# A nanobody against Staphylococcus protein VraC

The starting design is a nanobody (VHH) that rests all three CDR loops and part of its framework on a largely helical face of the Staphylococcus protein VraC.

Target sequence: MPHYSNVGHTETRHIKVDQTTLHTYQALFDMSLSQEIPLLFFARYWRDFTIFQPFVGAEVMLVDTTLKYVTPLYCDESIKATLTFKSAKQIKNFEQFRFELVLNDSNVIQQTFVRRDS

Starting design: QVQLVETGGGSVQAGDSLTLSCAASERIYDLDFMGWYRQVPGKEREPVAALMVVVGLTNYADSVEGRFTISRDNAKNTMYLRMSSLKPEDTAVYYCAAVKVLRDTGVDIYWGQGTQVTVSS

Computed backbone of the complex, before any changes:
């Protein structure tokens, strides 16, 4: 069960992406190979954050993704990643959860999840 | 070592639907990526659908977009491919794949044995 007291909390980690991992992702997702990391790739790191742990393996559904791509990100560089638990709301028979990941203080991934209340 | 077993293949008519299953020997949420590939004899495997496990992001090949849907059941450690509006061109051996990103560097890639889908006009 998600812990609602974490709403508004942030957590920062530093990520380095190796070329092999990036190229495996690009191949699986039918993309051209590049040293530039697609922004959505960073969503794989959400399970590394403590504030996201209640959702790992939980029966939640991703319903929205919003991206702001400002500055290119490259493999083999240290990338600052800050995850924020933005909101938790009760909507009728569903709980809605929103998270935001900011990379190098510029690029943004926001994702919204829902879970049926009962 | 992750084992993957595909089921659900078969012979159907054009316009029919079919759902493939990929049962994993480990919990799906311990994997980084999963996906479906297909192969026609004499051709290379091609990607069909992909899943980023932790958040449920999906991607589809242009040829199947709007017709195929990837999903999963974490409790059953199973990924699915629901194929609708099937065409003779979808005839192939379908493989599921899973990827674990290693802590140091690199990845482990696991493949199922494949399941045949045949679509008759």
């Amino acid at each position: 069960m998600p812990h609602y007291s974490n709403v508004g909390h942030t957590e920062t980690r530093h990520i380095k992406v190796d070329q092999t991992t990036l190229h495996t992702y690009q191949a699986l997702f039918d993309m051209s190979l590049s040293q530039e990391i697609p922004l959505l790739f960073f969503a794989r790191y959400w399970r590394d954050f403590t504030i996201f742990q209640p959702f790992v393996g939980a029966e939640v559904m991703l319903v929205d993704t919003t991206l702001k791509y400002v500055t290119p990100l490259y493999c083999d560089e240290s990338i600052k990643a800050t995850l924020t638990f933005k909101s938790a709301k009760q909507i009728k028979n569903f709980e809605q959860f929103r998270f935001e990941l900011v990379l190098n203080d510029s690029n943004v991934i926001q994702q919204t999840f829902v879970r049926r209340d009962s | 070592q992750v084992q993957l077993v595909e089921t659900g293949g078969g012979s159907v008519q054009a316009g029919d639907s079919l759902t493939l299953s990929c049962a994993a020997s480990e919990r799906i949420y311990d994997l980084d990526f999963m996906g479906w590939y297909r192969q026609v004899p004499g051709k290379e495997r091609e990607p069909v659908a992909a899943l980023m496990v932790v958040v449920g992001l999906t991607n589809y090949a242009d040829s199947v977009e709007g017709r195929f849907t990837i999903s999963r059941d974490n409790a059953k450690n199973t990924m699915y491919l629901r194929m609708s509006s099937l065409k003779p061109e979808d005839t192939a051996v379908y493989y599921c794949a899973a990827v674990k990103v290693l802590r140091d560097t690199g990845v482990d890639i696991y493949w199922g044995q494949g399941t045949q889908v045949t679509v008759s006009s």

All structures and effects on binding described here are computed predictions, and none has been measured in a laboratory. Residues are numbered sequentially along each chain, without an antibody numbering scheme.

The binder's Phe33, Ala50 and Met52 cover a hydrophobic patch formed by the target's Tyr25, Leu28, Phe29 and Phe41. In CDR1, Asp32 forms salt bridges with target Arg44 and Arg47, and the loop's backbone also hydrogen-bonds to Arg47. CDR3 lies along target Asp18, Thr21 and Thr24. Each variant adds one mutation to the best design so far.

## The flanks of the interface

What happens when L57V shortens a leucine in the binder's CDR2?

Result: Predicted affinity rises, and L57V is carried forward. Leu57 touches target Leu40 and Leu62, whereas valine reaches only Leu40. Elsewhere, binder Asp30 gains a backbone hydrogen bond to target Arg47, and binder Val55 meets target Phe52. Target Arg44 trades its contacts with binder Met52 and Val54 for one with Phe33. The smaller side chain may let the loops settle more favorably.

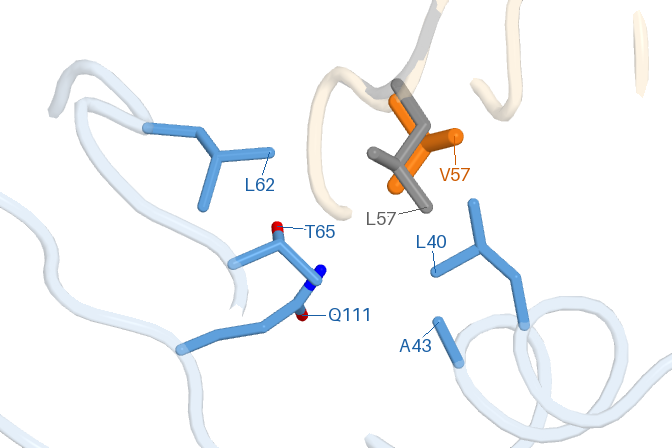
L57V, with the old side chain in gray, the new one in orange, and target Leu40, Ala43, Leu62, Thr65 and Gln111 in blue. Each close-up shows one of several predicted models, with close polar atoms joined by dashes; a bond that most other predictions lack is treated as absent in the text.

What does Y29S, which puts serine in place of a CDR1 tyrosine, do?

Result: The variant is expected to be a weaker binder, so Tyr29 stays. Serine keeps the backbone hydrogen bond to target Arg47 but gives up the tyrosine's contacts with target Val56 and Gly57. Binder Val55 also leaves target Phe52, while binder Met52 regains target Arg44. The contacts do not settle whether the cost lies in the missing ring or in the shifts that accompany serine.

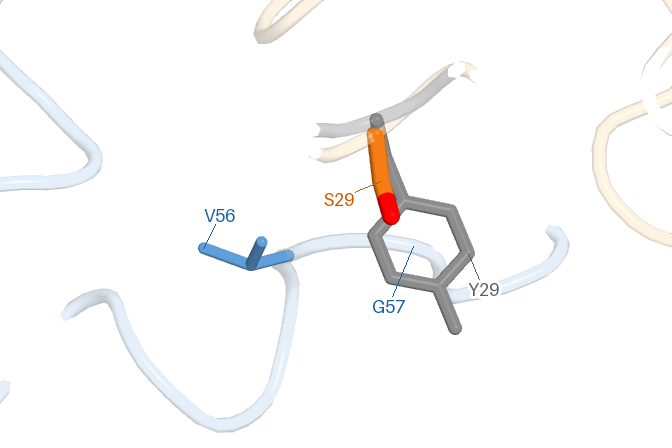
Y29S beside target Val56 and Gly57.

## The hydrophobic patch and the neighboring arginines

How does the design fare with A50Q, a longer, polar side chain in CDR2?

Result: The mutation is predicted to be severely damaging and is dropped. Ala50 sits against target Leu28 and Phe29, and with glutamine the complex cannot be modelled reliably. A likely reading is that the space suits a methyl group and cannot house a long amide.

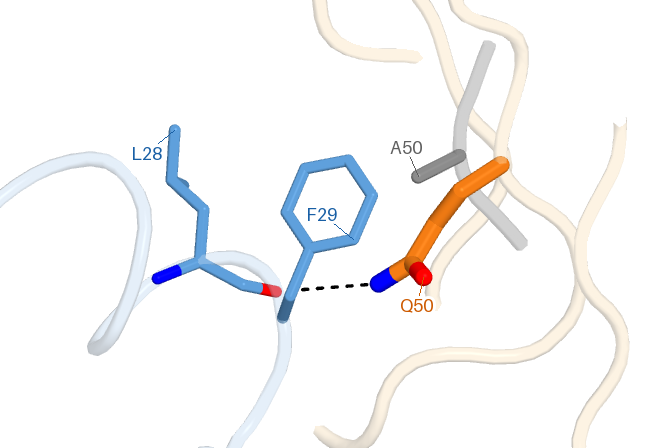
A50Q with target Leu28 and Phe29.

What follows when V54A trims a CDR2 valine?

Result: Predicted affinity falls, and Val54 is retained. The valine contacts target Arg47 and Val56, while alanine contacts Arg44 and Arg47. Binder Phe33 also loses target Phe29, and binder Asp30 loses its backbone bond to Arg47. The branched side chain may help hold both loops in position.

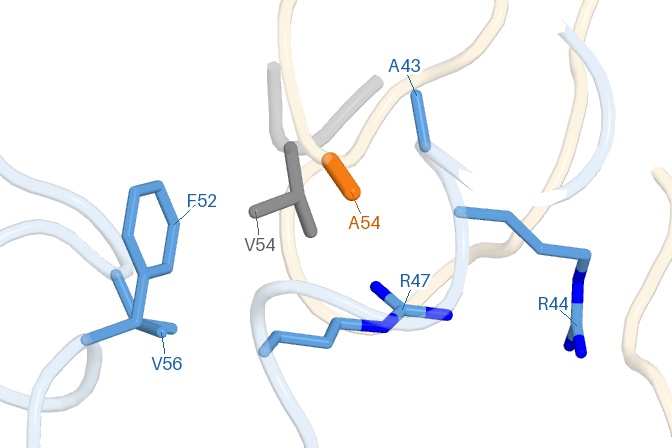
V54A among target Ala43, Arg44, Arg47, Phe52 and Val56.

What is the effect of F33L, an aromatic-to-aliphatic change in CDR1?

Result: It is predicted to destabilize the complex greatly, and Phe33 stays. The ring contacts target Tyr25, Leu28, Phe29, Phe41 and Arg44, whereas the leucine variant has no dependable placement on the target. Hydrophobicity alone seems insufficient here, perhaps because a broad, flat ring fits better among the target's aromatics.

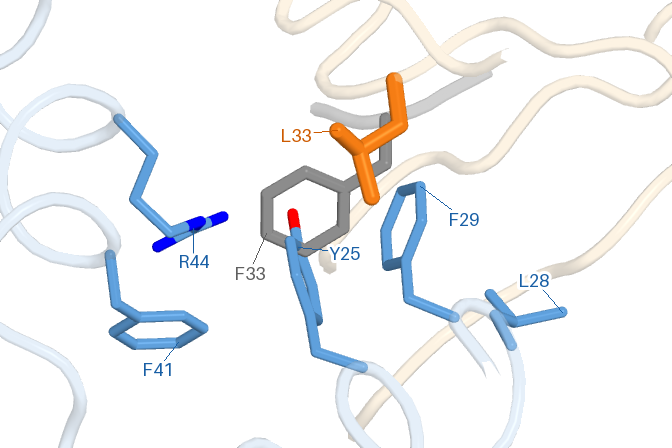
F33L with target Tyr25, Leu28, Phe29, Phe41 and Arg44.

How does D30Y, which swaps a CDR1 aspartate for tyrosine, turn out?

Result: It is predicted to be tolerated but brings no clear gain, so Asp30 remains. Both residues hydrogen-bond to target Arg47 through the backbone, which probably explains why the side chain matters little.

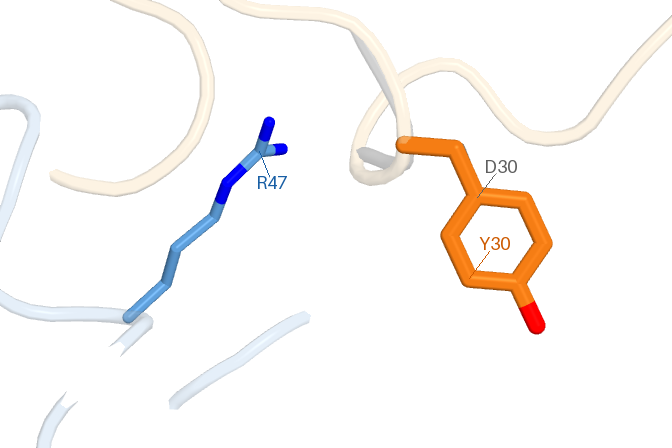
D30Y next to target Arg47.

What happens when M52I puts a branched side chain in place of the CDR2 methionine?

Result: The mutation is predicted to stabilize the complex, and it joins L57V in the best design so far. Isoleucine keeps methionine's contacts with target Tyr25, Phe29 and Ala43, and exchanges Phe41 for Arg44. Binder Val54 also gains Arg44, and Ile109 in CDR3 reaches target Thr24. Being less flexible than methionine, isoleucine may offer the patch a better-defined hydrophobic surface.

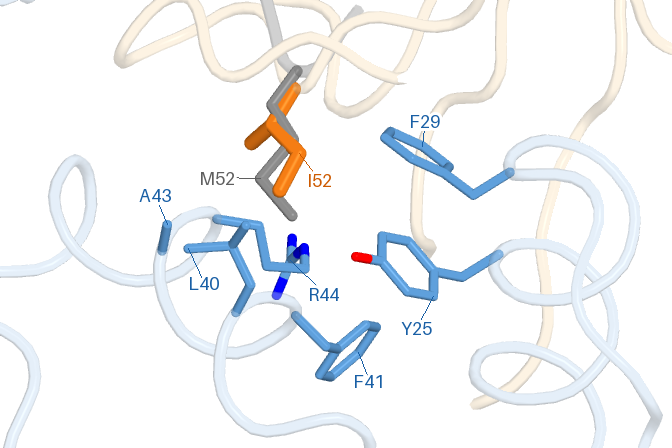
M52I among target Tyr25, Phe29, Leu40, Phe41, Ala43 and Arg44.

What comes of adding a methyl group to CDR2 with G56A?

Result: Predicted affinity is essentially unchanged, and Gly56 is kept. Either residue only grazes target Leu62, so the methyl has little to rest on. Binder Tyr37 gains a hydrogen bond to the backbone of target Leu28, with no evident benefit.

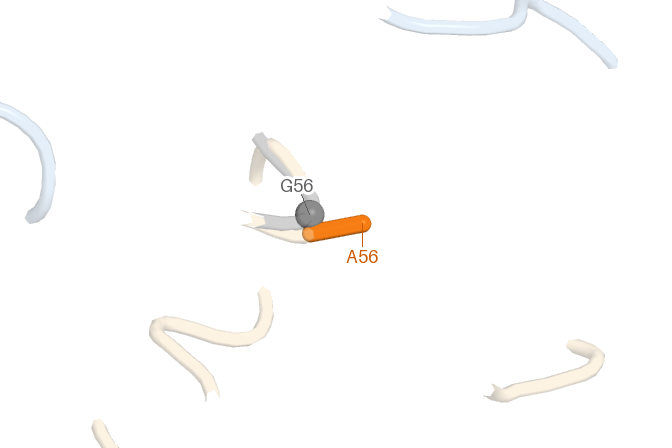
G56A, with no target residue near enough to be drawn.

How does the complex respond to F33D, which brings another negative charge to CDR1?

Result: Predicted affinity falls steeply, and the mutation is discarded. Aspartate still touches target Leu28 and forms a salt bridge with Arg44, but the contacts with Tyr25, Phe29 and Phe41 disappear. Binder Asp32 loses its own bridge to Arg44, so one ion pair merely replaces another. CDR1 also loses a contact with target Val56 and a backbone bond to Arg47. A carboxylate is costly to strip of water and probably suits this hydrophobic site poorly.

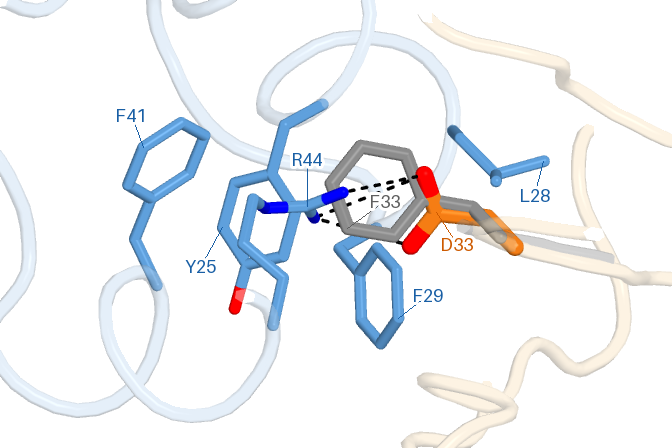
F33D with target Tyr25, Leu28, Phe29, Phe41 and Arg44.

What does an aromatic ring in CDR2, introduced by I52Y, do?

Result: This variant is expected to be a much weaker binder, so Ile52 stays. Tyrosine keeps target Tyr25 and Phe29, adds a hydrogen bond to Tyr25 and reaches Leu40, but leaves Ala43 and Arg44. Other contacts rearrange in all three loops: some form, while those from binder Tyr29 to target Val56, binder Asp30's backbone to target Arg47, and binder Val55 to target Phe52 break. The bulky ring may shift the binder at a cost that the new contacts cannot repay.

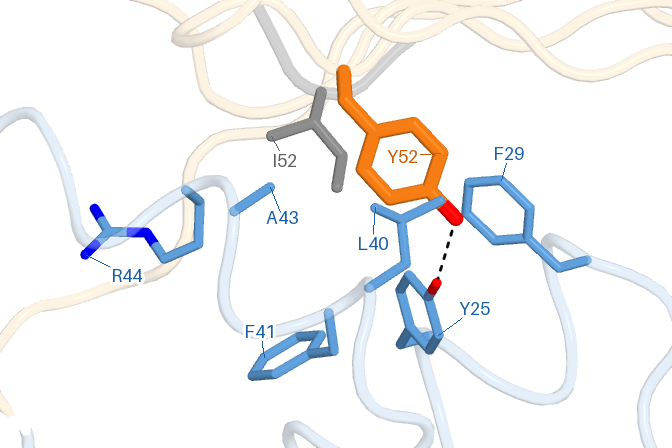
I52Y among target Tyr25, Phe29, Leu40, Phe41, Ala43 and Arg44.

What is the effect of N59V, which makes a polar CDR2 residue hydrophobic?

Result: It is predicted to destabilize the complex and is not kept. Both residues lie against target Phe29, but only asparagine can hydrogen-bond to that residue's backbone through its side chain. Backbone bonds from binder Asp30 to target Arg47 and from binder Gly106 to target Asp18 also vanish. These polar losses probably outweigh a new contact between binder Ile52 and target Leu40.

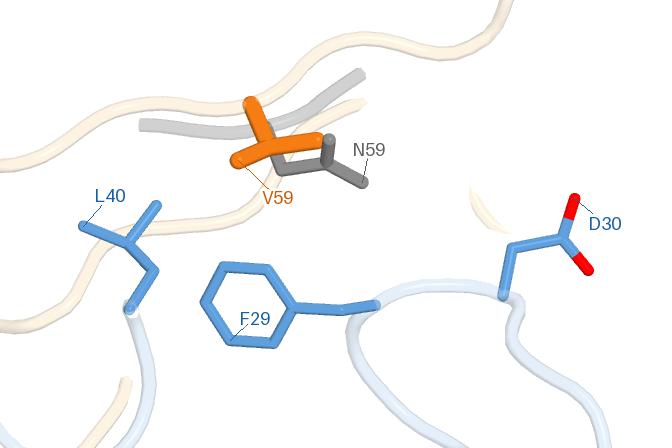
N59V near target Phe29, Asp30 and Leu40.

## Along CDR1

What happens when D30I replaces the binder's aspartate with isoleucine?

Result: The mutation is predicted to be tolerated, and the best design so far stands. In that design, Asp30 now makes a salt bridge to target Arg47 as well as the backbone bond. Isoleucine keeps only the backbone bond, suggesting that the bridge adds little. In CDR2, Val57 gains target Leu62 while Val55 loses target Phe52.

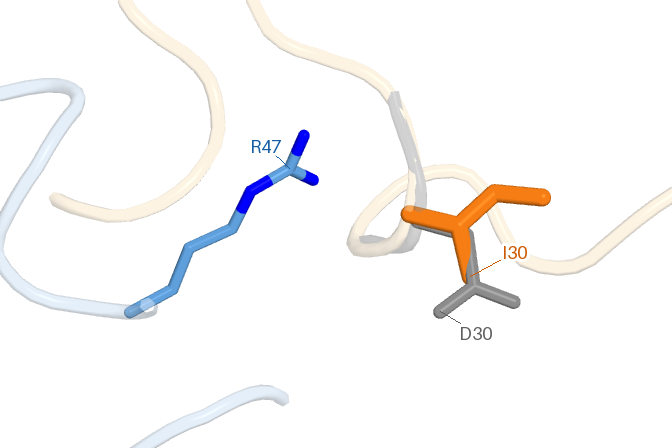
D30I beside target Arg47.

How does F33V, a small branched residue in place of the ring, fare?

Result: It is predicted to be highly damaging, and Phe33 is retained. No trustworthy binding arrangement emerges, so valine's contacts are unknown. Like leucine and aspartate, it presumably cannot span target Tyr25, Leu28, Phe29, Phe41 and Arg44 as phenylalanine does.

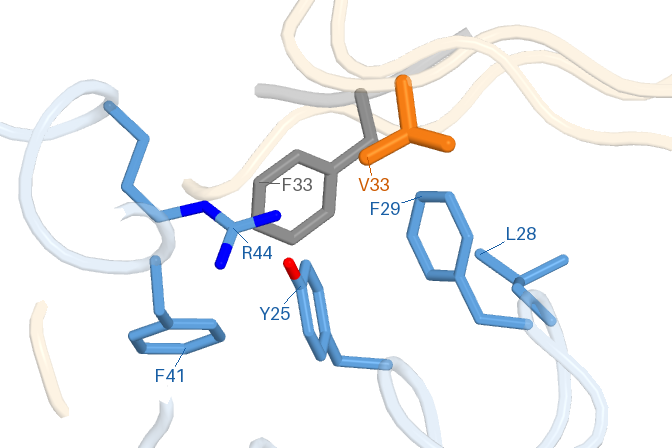
F33V with target Tyr25, Leu28, Phe29, Phe41 and Arg44.

What follows when Y29A cuts the binder's tyrosine back to a methyl group?

Result: Predicted affinity holds about level, and Tyr29 stays. Tyrosine rests on target Val56 and Gly57 and makes a backbone bond to Arg47, whereas alanine only brushes all three. The ring therefore seems dispensable, at least with Ile52 present. The contacts do not explain why alanine is tolerated here when serine, in the design with Met52, is not.

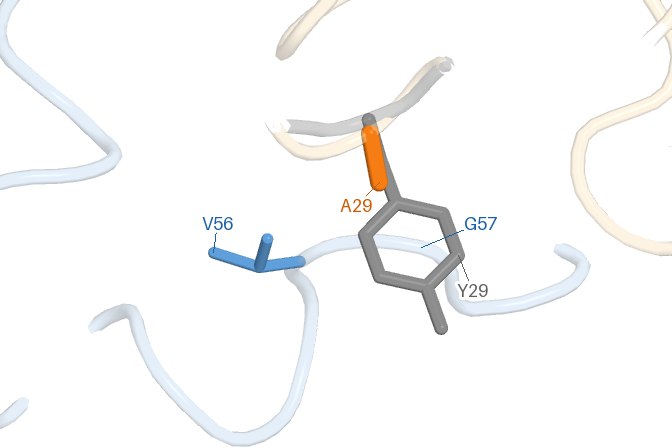
Y29A beside target Val56 and Gly57.

What does removing the carboxylate with D30A do?

Result: The variant is expected to bind about as well, and it is not adopted. The salt bridge to target Arg47 goes and the backbone hydrogen bond persists, again implying that this charge contributes little.

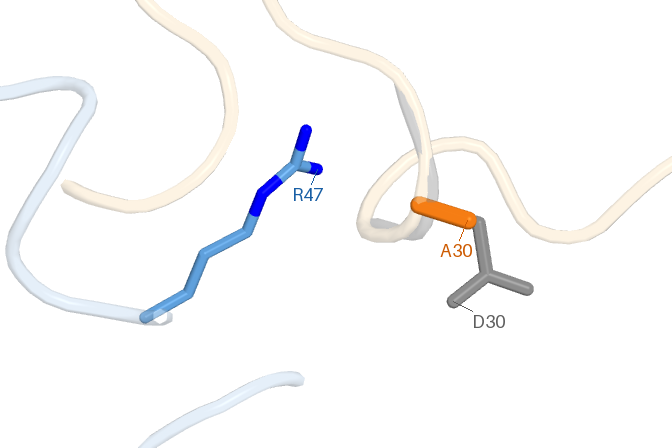
D30A next to target Arg47.

How does D30Y turn out now that the binder carries Ile52?

Result: It is again predicted to be tolerated, and Asp30 remains. This time tyrosine makes only glancing contact with target Arg47, with neither the salt bridge nor the backbone bond. Neighboring CDR1 backbone groups may be enough to hold that arginine.

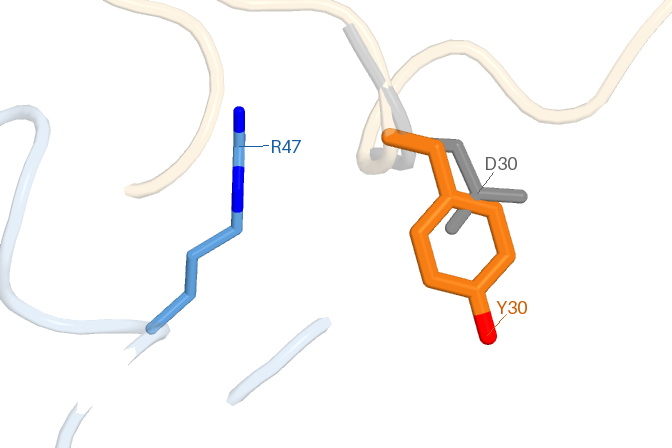
D30Y with target Arg47.

## The whole interface

The best design overall carries L57V and M52I. It is expected to be a much stronger binder than the starting design, and its interface is modelled with confidence.

Final design: QVQLVETGGGSVQAGDSLTLSCAASERIYDLDFMGWYRQVPGKEREPVAALIVVVGVTNYADSVEGRFTISRDNAKNTMYLRMSSLKPEDTAVYYCAAVKVLRDTGVDIYWGQGTQVTVSS

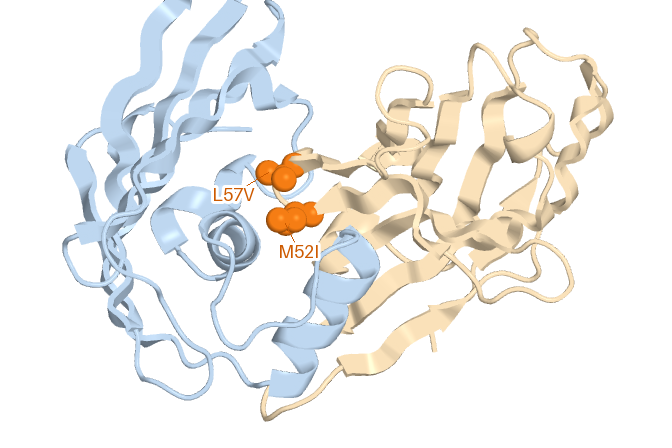
The final complex, with the target in pale blue, the binder in pale orange, and the changed side chains, Ile52 and Val57, as orange spheres.

The predictions favor a closely fitted hydrophobic center over target Tyr25, Leu28, Phe29 and Phe41. On the binder, this means phenylalanine at 33, a small residue such as alanine at 50, and isoleucine at 52 in preference to methionine. Around that center, they favor valine over alanine at 54, valine over leucine at 57, and asparagine at 59 to reach the target's backbone.

Binder position 30 accepts charged, small, branched and aromatic side chains alike, while position 29 gives mixed evidence, with alanine tolerated and serine disfavored. Binder Asp32, Val55 and CDR3 also contact the target, but no variant tests them. The changes the predictions most strongly discourage are replacing the ring at 33 with an aliphatic or acidic side chain, putting a long polar residue at 50, and crowding position 52 with tyrosine.